# Mutating a nanobody against Legionella FlgN

The target was the Legionella flagellar protein FlgN: MAKNNTWYGLNLLPIYVEIVESQLEAAHAQLEKLQAAESQIEGIDPRTLMRLNKLYSSQKMDNWVFFDQCKQWRNSNPNTEQLRLIAYVEKNAAQLDLISRQILVLIESLQQKRRQEMADTGFDWLLKTFSGKSR

The starting nanobody, numbered sequentially along its chain, was: EVQLVESGGGLVQAGGSLRLFCAASGFTVEGNAIAWLRQAPGKRREWVALITVKGNIFYADSVKDRFTISRDNAKNTVSLQMNSLKPEDTAIYFCARLRGGRFDLWGQGTQVTVSS

Modelled complex:
């Protein structure tokens, strides 16, 4: 449905301004939470990381849609104010793309650290179990 | 699986009221932008009302002050209260999710017919 045809006219432009702002704001907040979580790897739920990876992978894959929609609006005779809002959507969509990529990189790093921590903990547990006095 | 399902459509006389419901499954309406759109026979689909992630609400000029969109996070639904209905409001009404710059999930639609 979405591509062949569909365009949403200039009447949806103010809504897209709010949408891209909201998504960018949420992405910034998520990045901050993930950065804070780097110091407390044991507190990170692996299922949450998987869910976030799926979410931001999907966001990254779909981000081009903002630019294609803006291209169609530019071709539909917008006035000066509408041109300014179109540029604003494009700018925020570009930022959203960058932040989404940063989040995905950080998720991968946290997943690797958690796998390494689990392996180290298992090894320490094994050593404690078998290293008693002198076995 | 993610899904939107509309209900509450029907036949109503001009000046009457009707309430539509949109039930989400596989995701929550909280944290998502959900819109109502409509398509009258022979016309292009047009958006009608939207509630954003942050809870901000937008209406098309043609329905402002007559229609009210609301979100019920506990029931995972979005509803559209339609008052002072006119024959030109006759259409198939759809709920849809707006994400990533497009309406990426649609319900099947519910018919609203306003007779004079």

Every structure and binding outcome described here was predicted by computation, and none was measured.

## The CDR3 and CDR2 loops

The first candidate, Phe103→Tyr in CDR3, weakened predicted affinity. The mutation added a hydroxyl to the ring, but neither version could be placed reliably on FlgN, so no contact explained the loss. The starting sequence remained the working design.

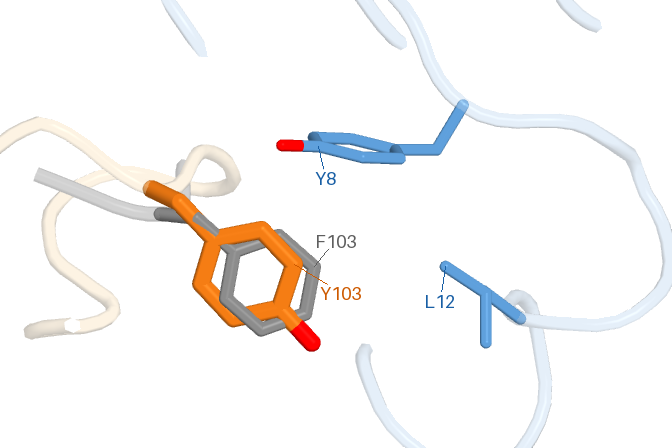
Phe103→Tyr near target Tyr8 and Leu12, with the old side chain gray, the new one orange and target residues blue. Dashes in these pictures mark polar contacts in a single prediction; the text follows the consensus of the predictions, so the two can differ.

Between the working design and the CDR2 mutant Phe58→Pro, the better predicted binder was the mutant. The nanobody now had a credible pose, with Pro58 against target Ile15. Proline restricts the backbone and offers a compact nonpolar ring, and either property may have helped. The mutation was kept.

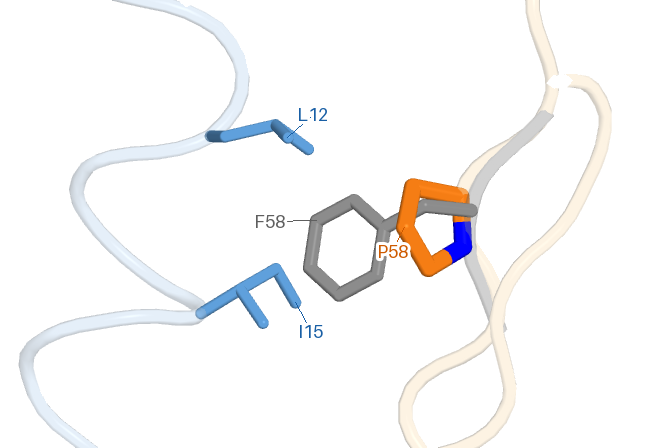
Phe58→Pro beside target Leu12 and Ile15.

For Thr52→Ser in CDR2 with Asp104→Thr in CDR3, predicted binding was higher, and both were carried forward. Ser52 retained threonine's hydrogen bond to target Glu18 but gave up its packing against Ile15 and Glu18, while binder Arg99 left target Leu55. Position 104 had no consistent partner before or after, so the contacts did not explain the gain.

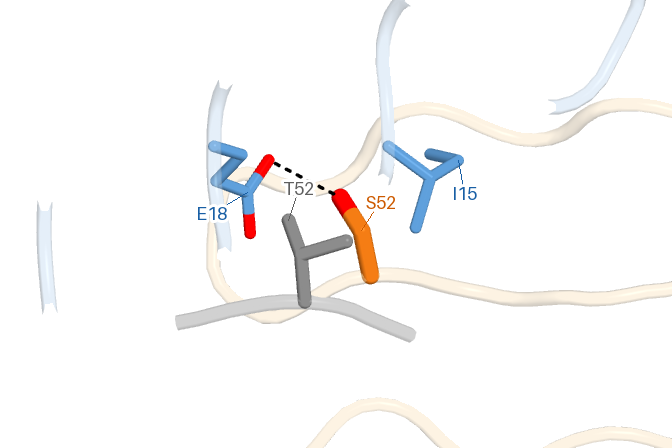
Thr52→Ser beside target Ile15 and Glu18.

## Along CDR3

Arg102→Lys together with Phe103→Ala greatly weakened predicted affinity. Binder Arg102 had formed a salt bridge with target Asp62 and leaned on Val65, while Phe103 had rested against target Tyr8. The candidate had no dependable pose. Lysine preserves the charge, which made the missing ring the likelier cause, though the pair could not establish that.

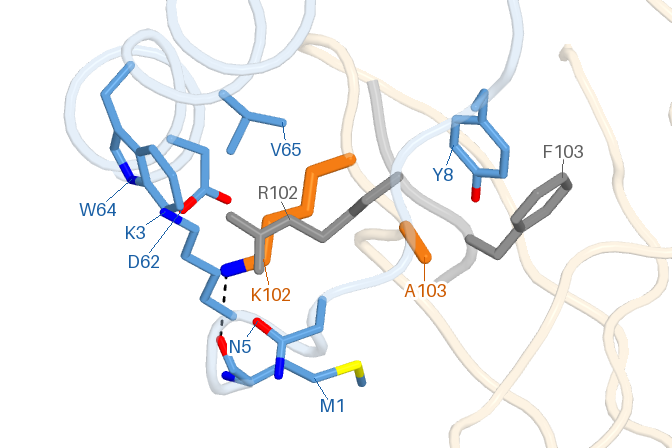
Arg102→Lys and Phe103→Ala with target Tyr8, Asp62 and Val65.

Between the working design and Phe103→Met, neither was clearly the better predicted binder. Methionine took over the packing against target Tyr8, and binder Leu98 picked up target Tyr16. A long, flexible hydrophobic side chain could apparently stand in for the ring, but the working design retained Phe103.

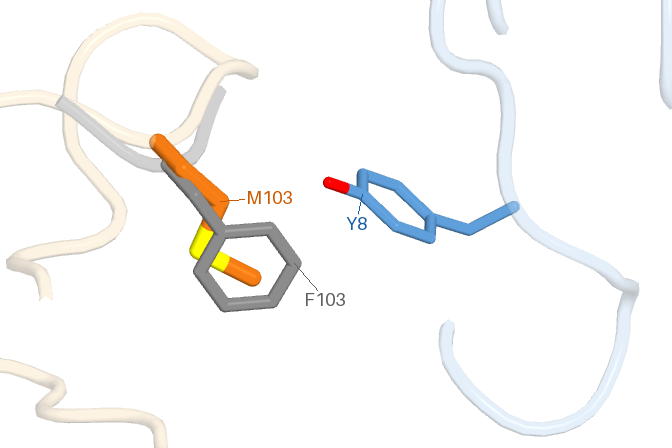
Phe103→Met beside target Tyr8.

For Gly101→Tyr, modelled binding was lower. Glycine had hydrogen-bonded through its backbone to target Tyr16. Tyrosine instead lay against target Tyr16, Asp62 and Val65 and hydrogen-bonded to Asp62. However, the nanobody shifted, separating its Leu98 from target Ile19 and its Phe103 from target Tyr8. Accommodating the large ring probably cost more than its contacts returned.

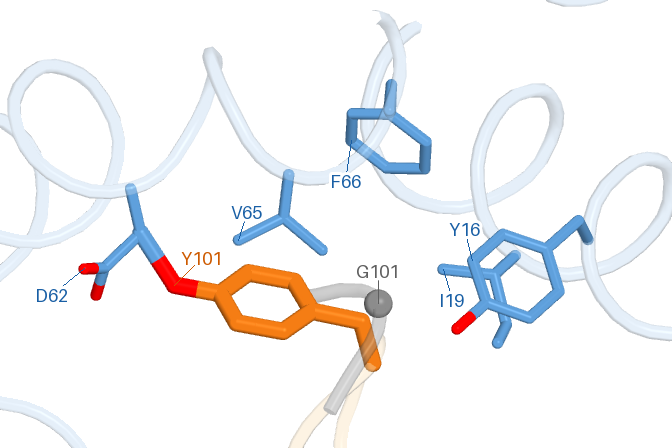
Gly101→Tyr among target Tyr16, Ile19, Asp62, Val65 and Phe66.

## Around target Ile15, Glu18 and Asp62

Combining Ser52→Tyr and Tyr59→His in CDR2 sharply reduced predicted affinity. Ser52 had hydrogen-bonded to target Glu18, whereas Tyr59 had only grazed target Asn11. The mutant could not be positioned with confidence. Crowding at position 52 was a plausible cause, although the histidine may have contributed.

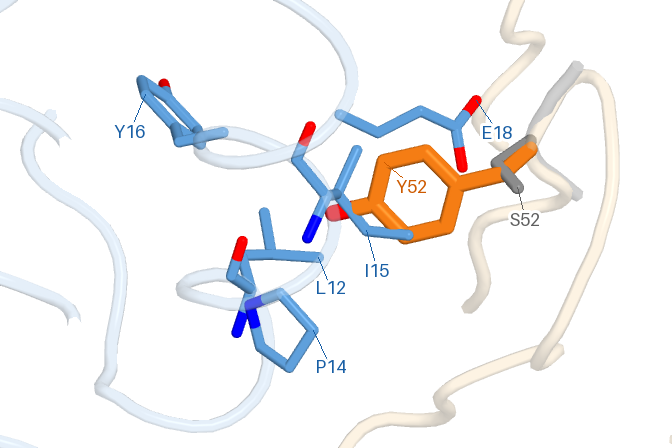
Ser52→Tyr near target Pro14, Ile15 and Glu18.

Of the working design and a candidate carrying Ser52→Arg and Leu98→Ser, the working design was predicted to bind far better. No reliable pose remained. A long, charged side chain had replaced target Glu18's small partner, and CDR3 had lost the leucine that covered target Ile19. Either could have hurt, and offering Glu18 an opposite charge did not rescue the pair.

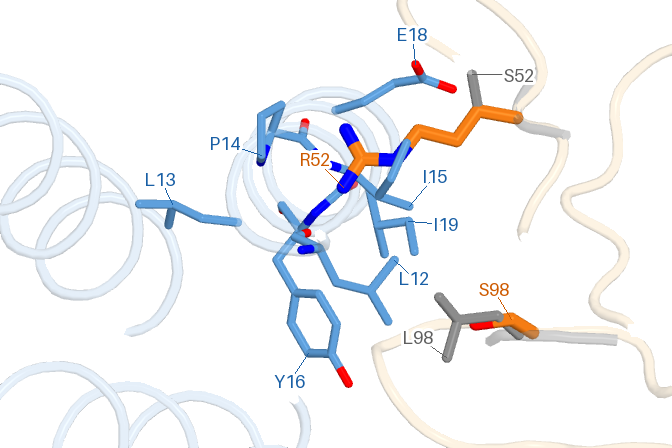
Ser52→Arg and Leu98→Ser near target Ile15, Tyr16, Glu18 and Ile19.

For Pro58→Ala with Phe103→Ile, computed binding was much lower, and the placement became uncertain. In the working design, Pro58 sat against target Leu12 and Ile15, and Phe103 against target Tyr8. Alanine lacks proline's rigidity, and isoleucine branches close to the backbone, so both contact points may have suffered.

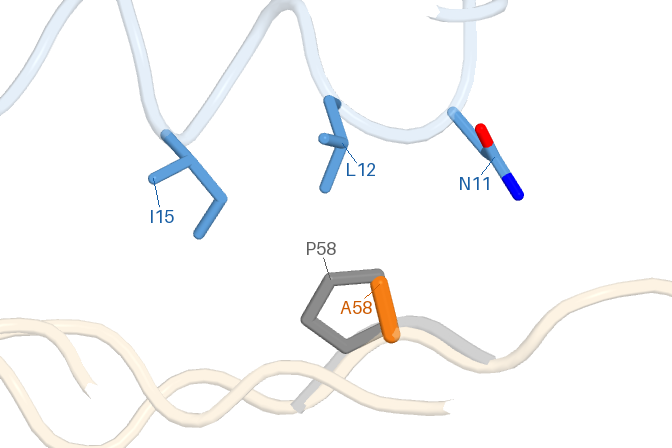
Pro58→Ala near target Asn11, Leu12 and Ile15.

Tyr59→Leu plus Arg102→His weakened predicted affinity. Position 59 lost its faint contact with target Asn11. His102 touched target Met1, Asp62 and Val65, but made a hydrogen bond to Asp62 in place of arginine's salt bridge. Since histidine is mostly uncharged at neutral pH, this suggested that the charge mattered.

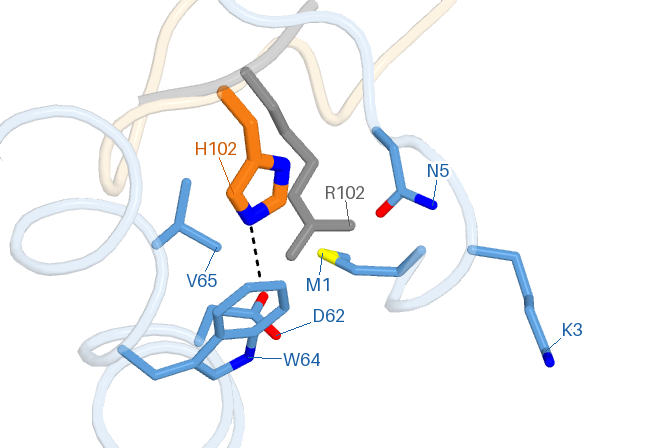
Arg102→His with target Met1, Asp62 and Val65.

Set against the working design, the candidate with Asn56→Met and Arg102→Lys was the better predicted binder, and it took over. In CDR2, Asn56 had touched target Ile15 and hydrogen-bonded to Glu18; methionine traded that bond for packing across target Pro14, Ile15 and Glu18. Lys102 preserved the salt bridge to target Asp62 and the contact with Val65. Elsewhere, binder Leu98 gained target Tyr16, and binder Lys54 lost its salt bridge to target Glu21. Broader nonpolar contact may have helped, though neither mutation was tested alone.

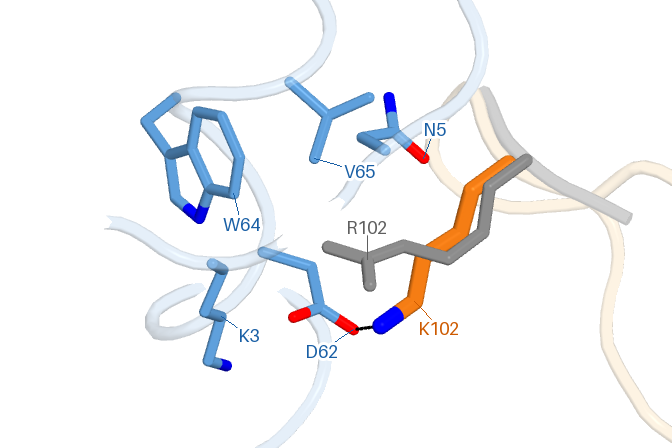
Arg102→Lys with target Asp62, Trp64 and Val65.

For the reversion Ser52→Thr, predicted binding was lower. Threonine kept the hydrogen bond to target Glu18 and again pressed against Ile15 and Glu18, but the binder's framework Trp47 lost target Asn11, and its Lys102 lost target Val65. This single change showed a preference for serine, perhaps because even one extra methyl group disturbed how the nanobody sat.

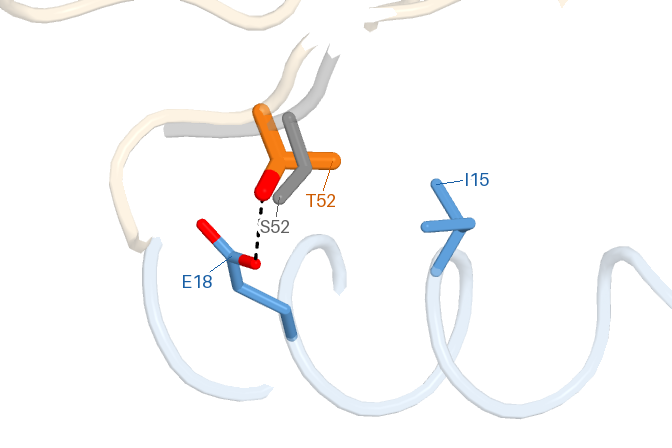
Ser52→Thr beside target Ile15 and Glu18.

## CDR3 positions 100 and 101

Ser52→Ile with Gly100→Ala weakened predicted affinity severely and left no trustworthy pose. Ser52 had hydrogen-bonded to target Glu18, and the Gly100 backbone to target Gln23. Isoleucine removed the hydroxyl and both mutations added bulk, so either might have been responsible.

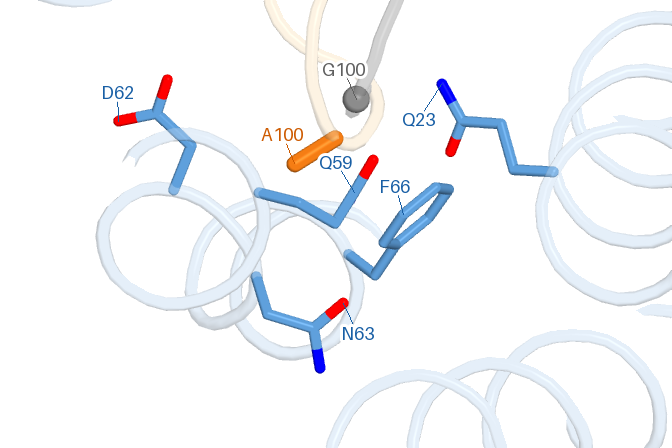
Gly100→Ala near target Gln23, Gln59, Asp62 and Phe66.

Between the working design and Val53→Arg with Gly100→Val, the predictions favored the working design. In CDR2, Val53 had made a backbone hydrogen bond to target Glu18, whereas arginine only brushed Glu18 and Ser22. Val100 exchanged glycine's bond to target Gln23 for packing against Gln59, Asp62 and Phe66, and binder Leu98 lost target Tyr16. The added packing apparently did not make up for those losses.

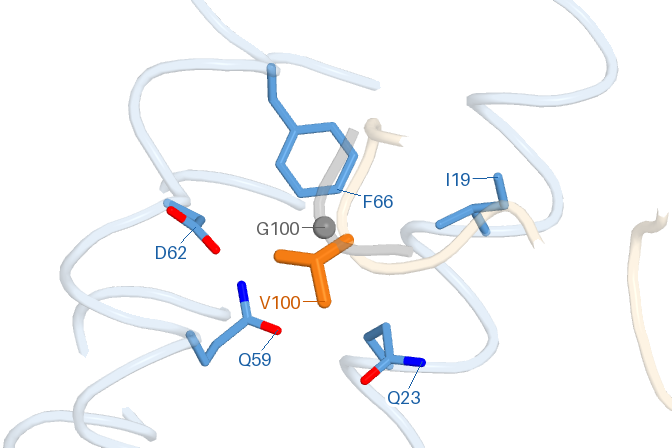
Gly100→Val among target Gln23, Gln59, Asp62 and Phe66.

For Ala33→Val in CDR1 with Gly101→Pro, predicted binding was much higher, and both joined the working design. Ala33 had lacked a steady partner, but valine reached target Ile19. Pro101 kept the backbone hydrogen bond to target Tyr16 and settled against Asp62, Val65 and Phe66. Meanwhile, binder Leu98 lost target Tyr16, Gly100 lost its bond to target Gln23, and Lys102 lost target Val65. Compact nonpolar additions and a stiffer loop plausibly outweighed this, though the credit could not be divided between the mutations.

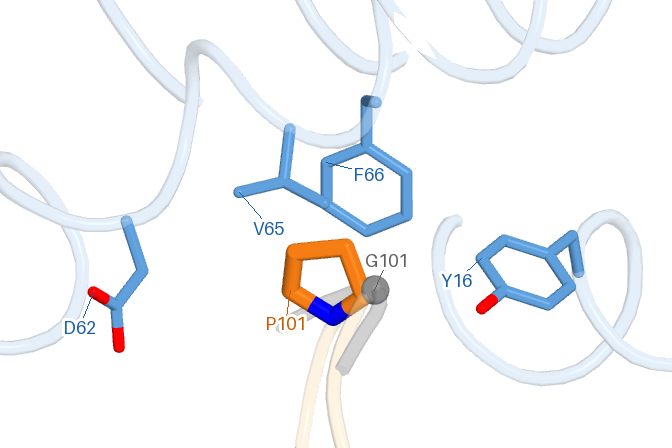
Gly101→Pro among target Tyr16, Asp62, Val65 and Phe66.

Leu98→Ile with Gly100→Met cut predicted affinity steeply. Like leucine, Ile98 rested on target Ile19. Gly100 had only skimmed target Ile19, Gln23 and Phe66, whereas methionine extended to target Ser58 and Gln59, and neighboring Pro101 lost target Asp62. A side chain at position 100 may have distorted the loop, but the isoleucine could not be cleared of blame.

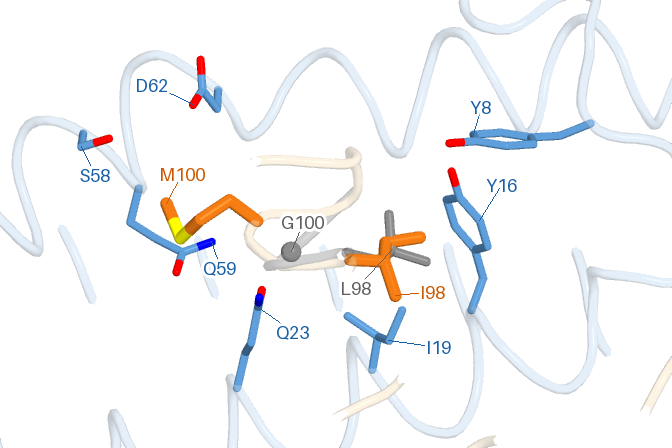
Leu98→Ile and Gly100→Met with target Ile19, Ser58, Gln59 and Asp62.

Of the working design and Gly100→Asn, the working design was by far the better predicted binder. Asparagine replaced glycine's light contacts with packing against target Gln59, and binder Lys54 regained its salt bridge to target Glu21. Those gains did not explain the drop. The loop may have needed glycine's small size or backbone freedom, consistent with every candidate that replaced it faring worse.

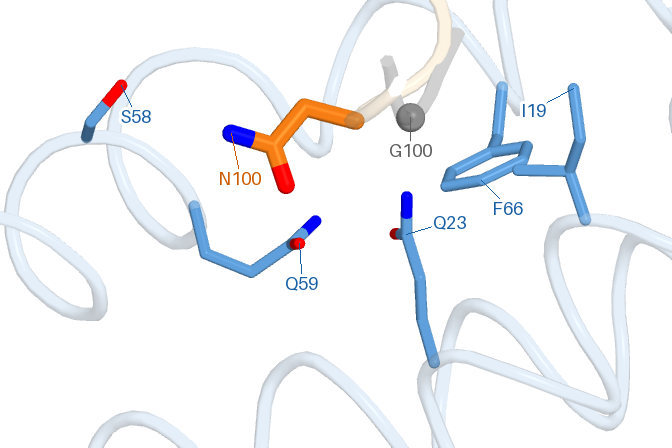
Gly100→Asn near target Ile19, Gln23, Gln59 and Phe66.

## The whole interface

The best design carried Ala33→Val, Thr52→Ser, Asn56→Met, Phe58→Pro, Gly101→Pro, Arg102→Lys and Asp104→Thr. It had a confidently modelled interface and was predicted to bind far better than the starting nanobody.

Its sequence was: EVQLVESGGGLVQAGGSLRLFCAASGFTVEGNVIAWLRQAPGKRREWVALISVKGMIPYADSVKDRFTISRDNAKNTVSLQMNSLKPEDTAIYFCARLRGPKFTLWGQGTQVTVSS

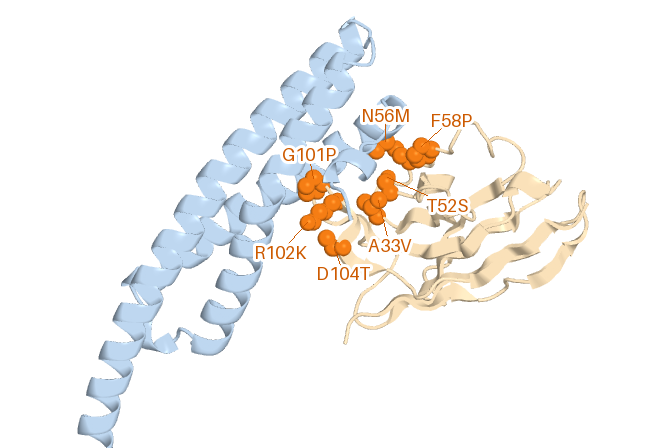
The final complex, with FlgN pale blue, the nanobody pale orange and side chains that differ from the start as orange spheres.

The predictions favored nonpolar cover along FlgN's helical stretch from Asn11 to Ile19 and on its nearby loop residue Tyr8. Binder Leu50, Met56 and Pro58 gathered around target Ile15, Val33 and Leu98 covered target Ile19, and Trp47 lay against target Tyr8, Asn11 and Leu12. At binder position 103, also facing Tyr8, phenylalanine and methionine served about equally.

For the acidic residues, they favored a small hydrogen-bonding serine at binder position 52, which joined the backbones of Val53 and Lys54 in holding target Glu18, and a positive side chain at 102 opposite target Asp62. In CDR3 they preferred Gly100 followed by Pro101, with the proline's backbone bonded to target Tyr16 and its ring by Asp62, Val65 and Phe66.

They argued against larger residues than serine at binder position 52, any side chain at 100, and tyrosine at 101 or 103. Less certainly, because the mutations came in pairs, they discouraged giving up Pro58, Leu98 or the charge at 102, or putting alanine or isoleucine at 103. Extra local contact often brought no predicted benefit when bulk loosened the fit elsewhere.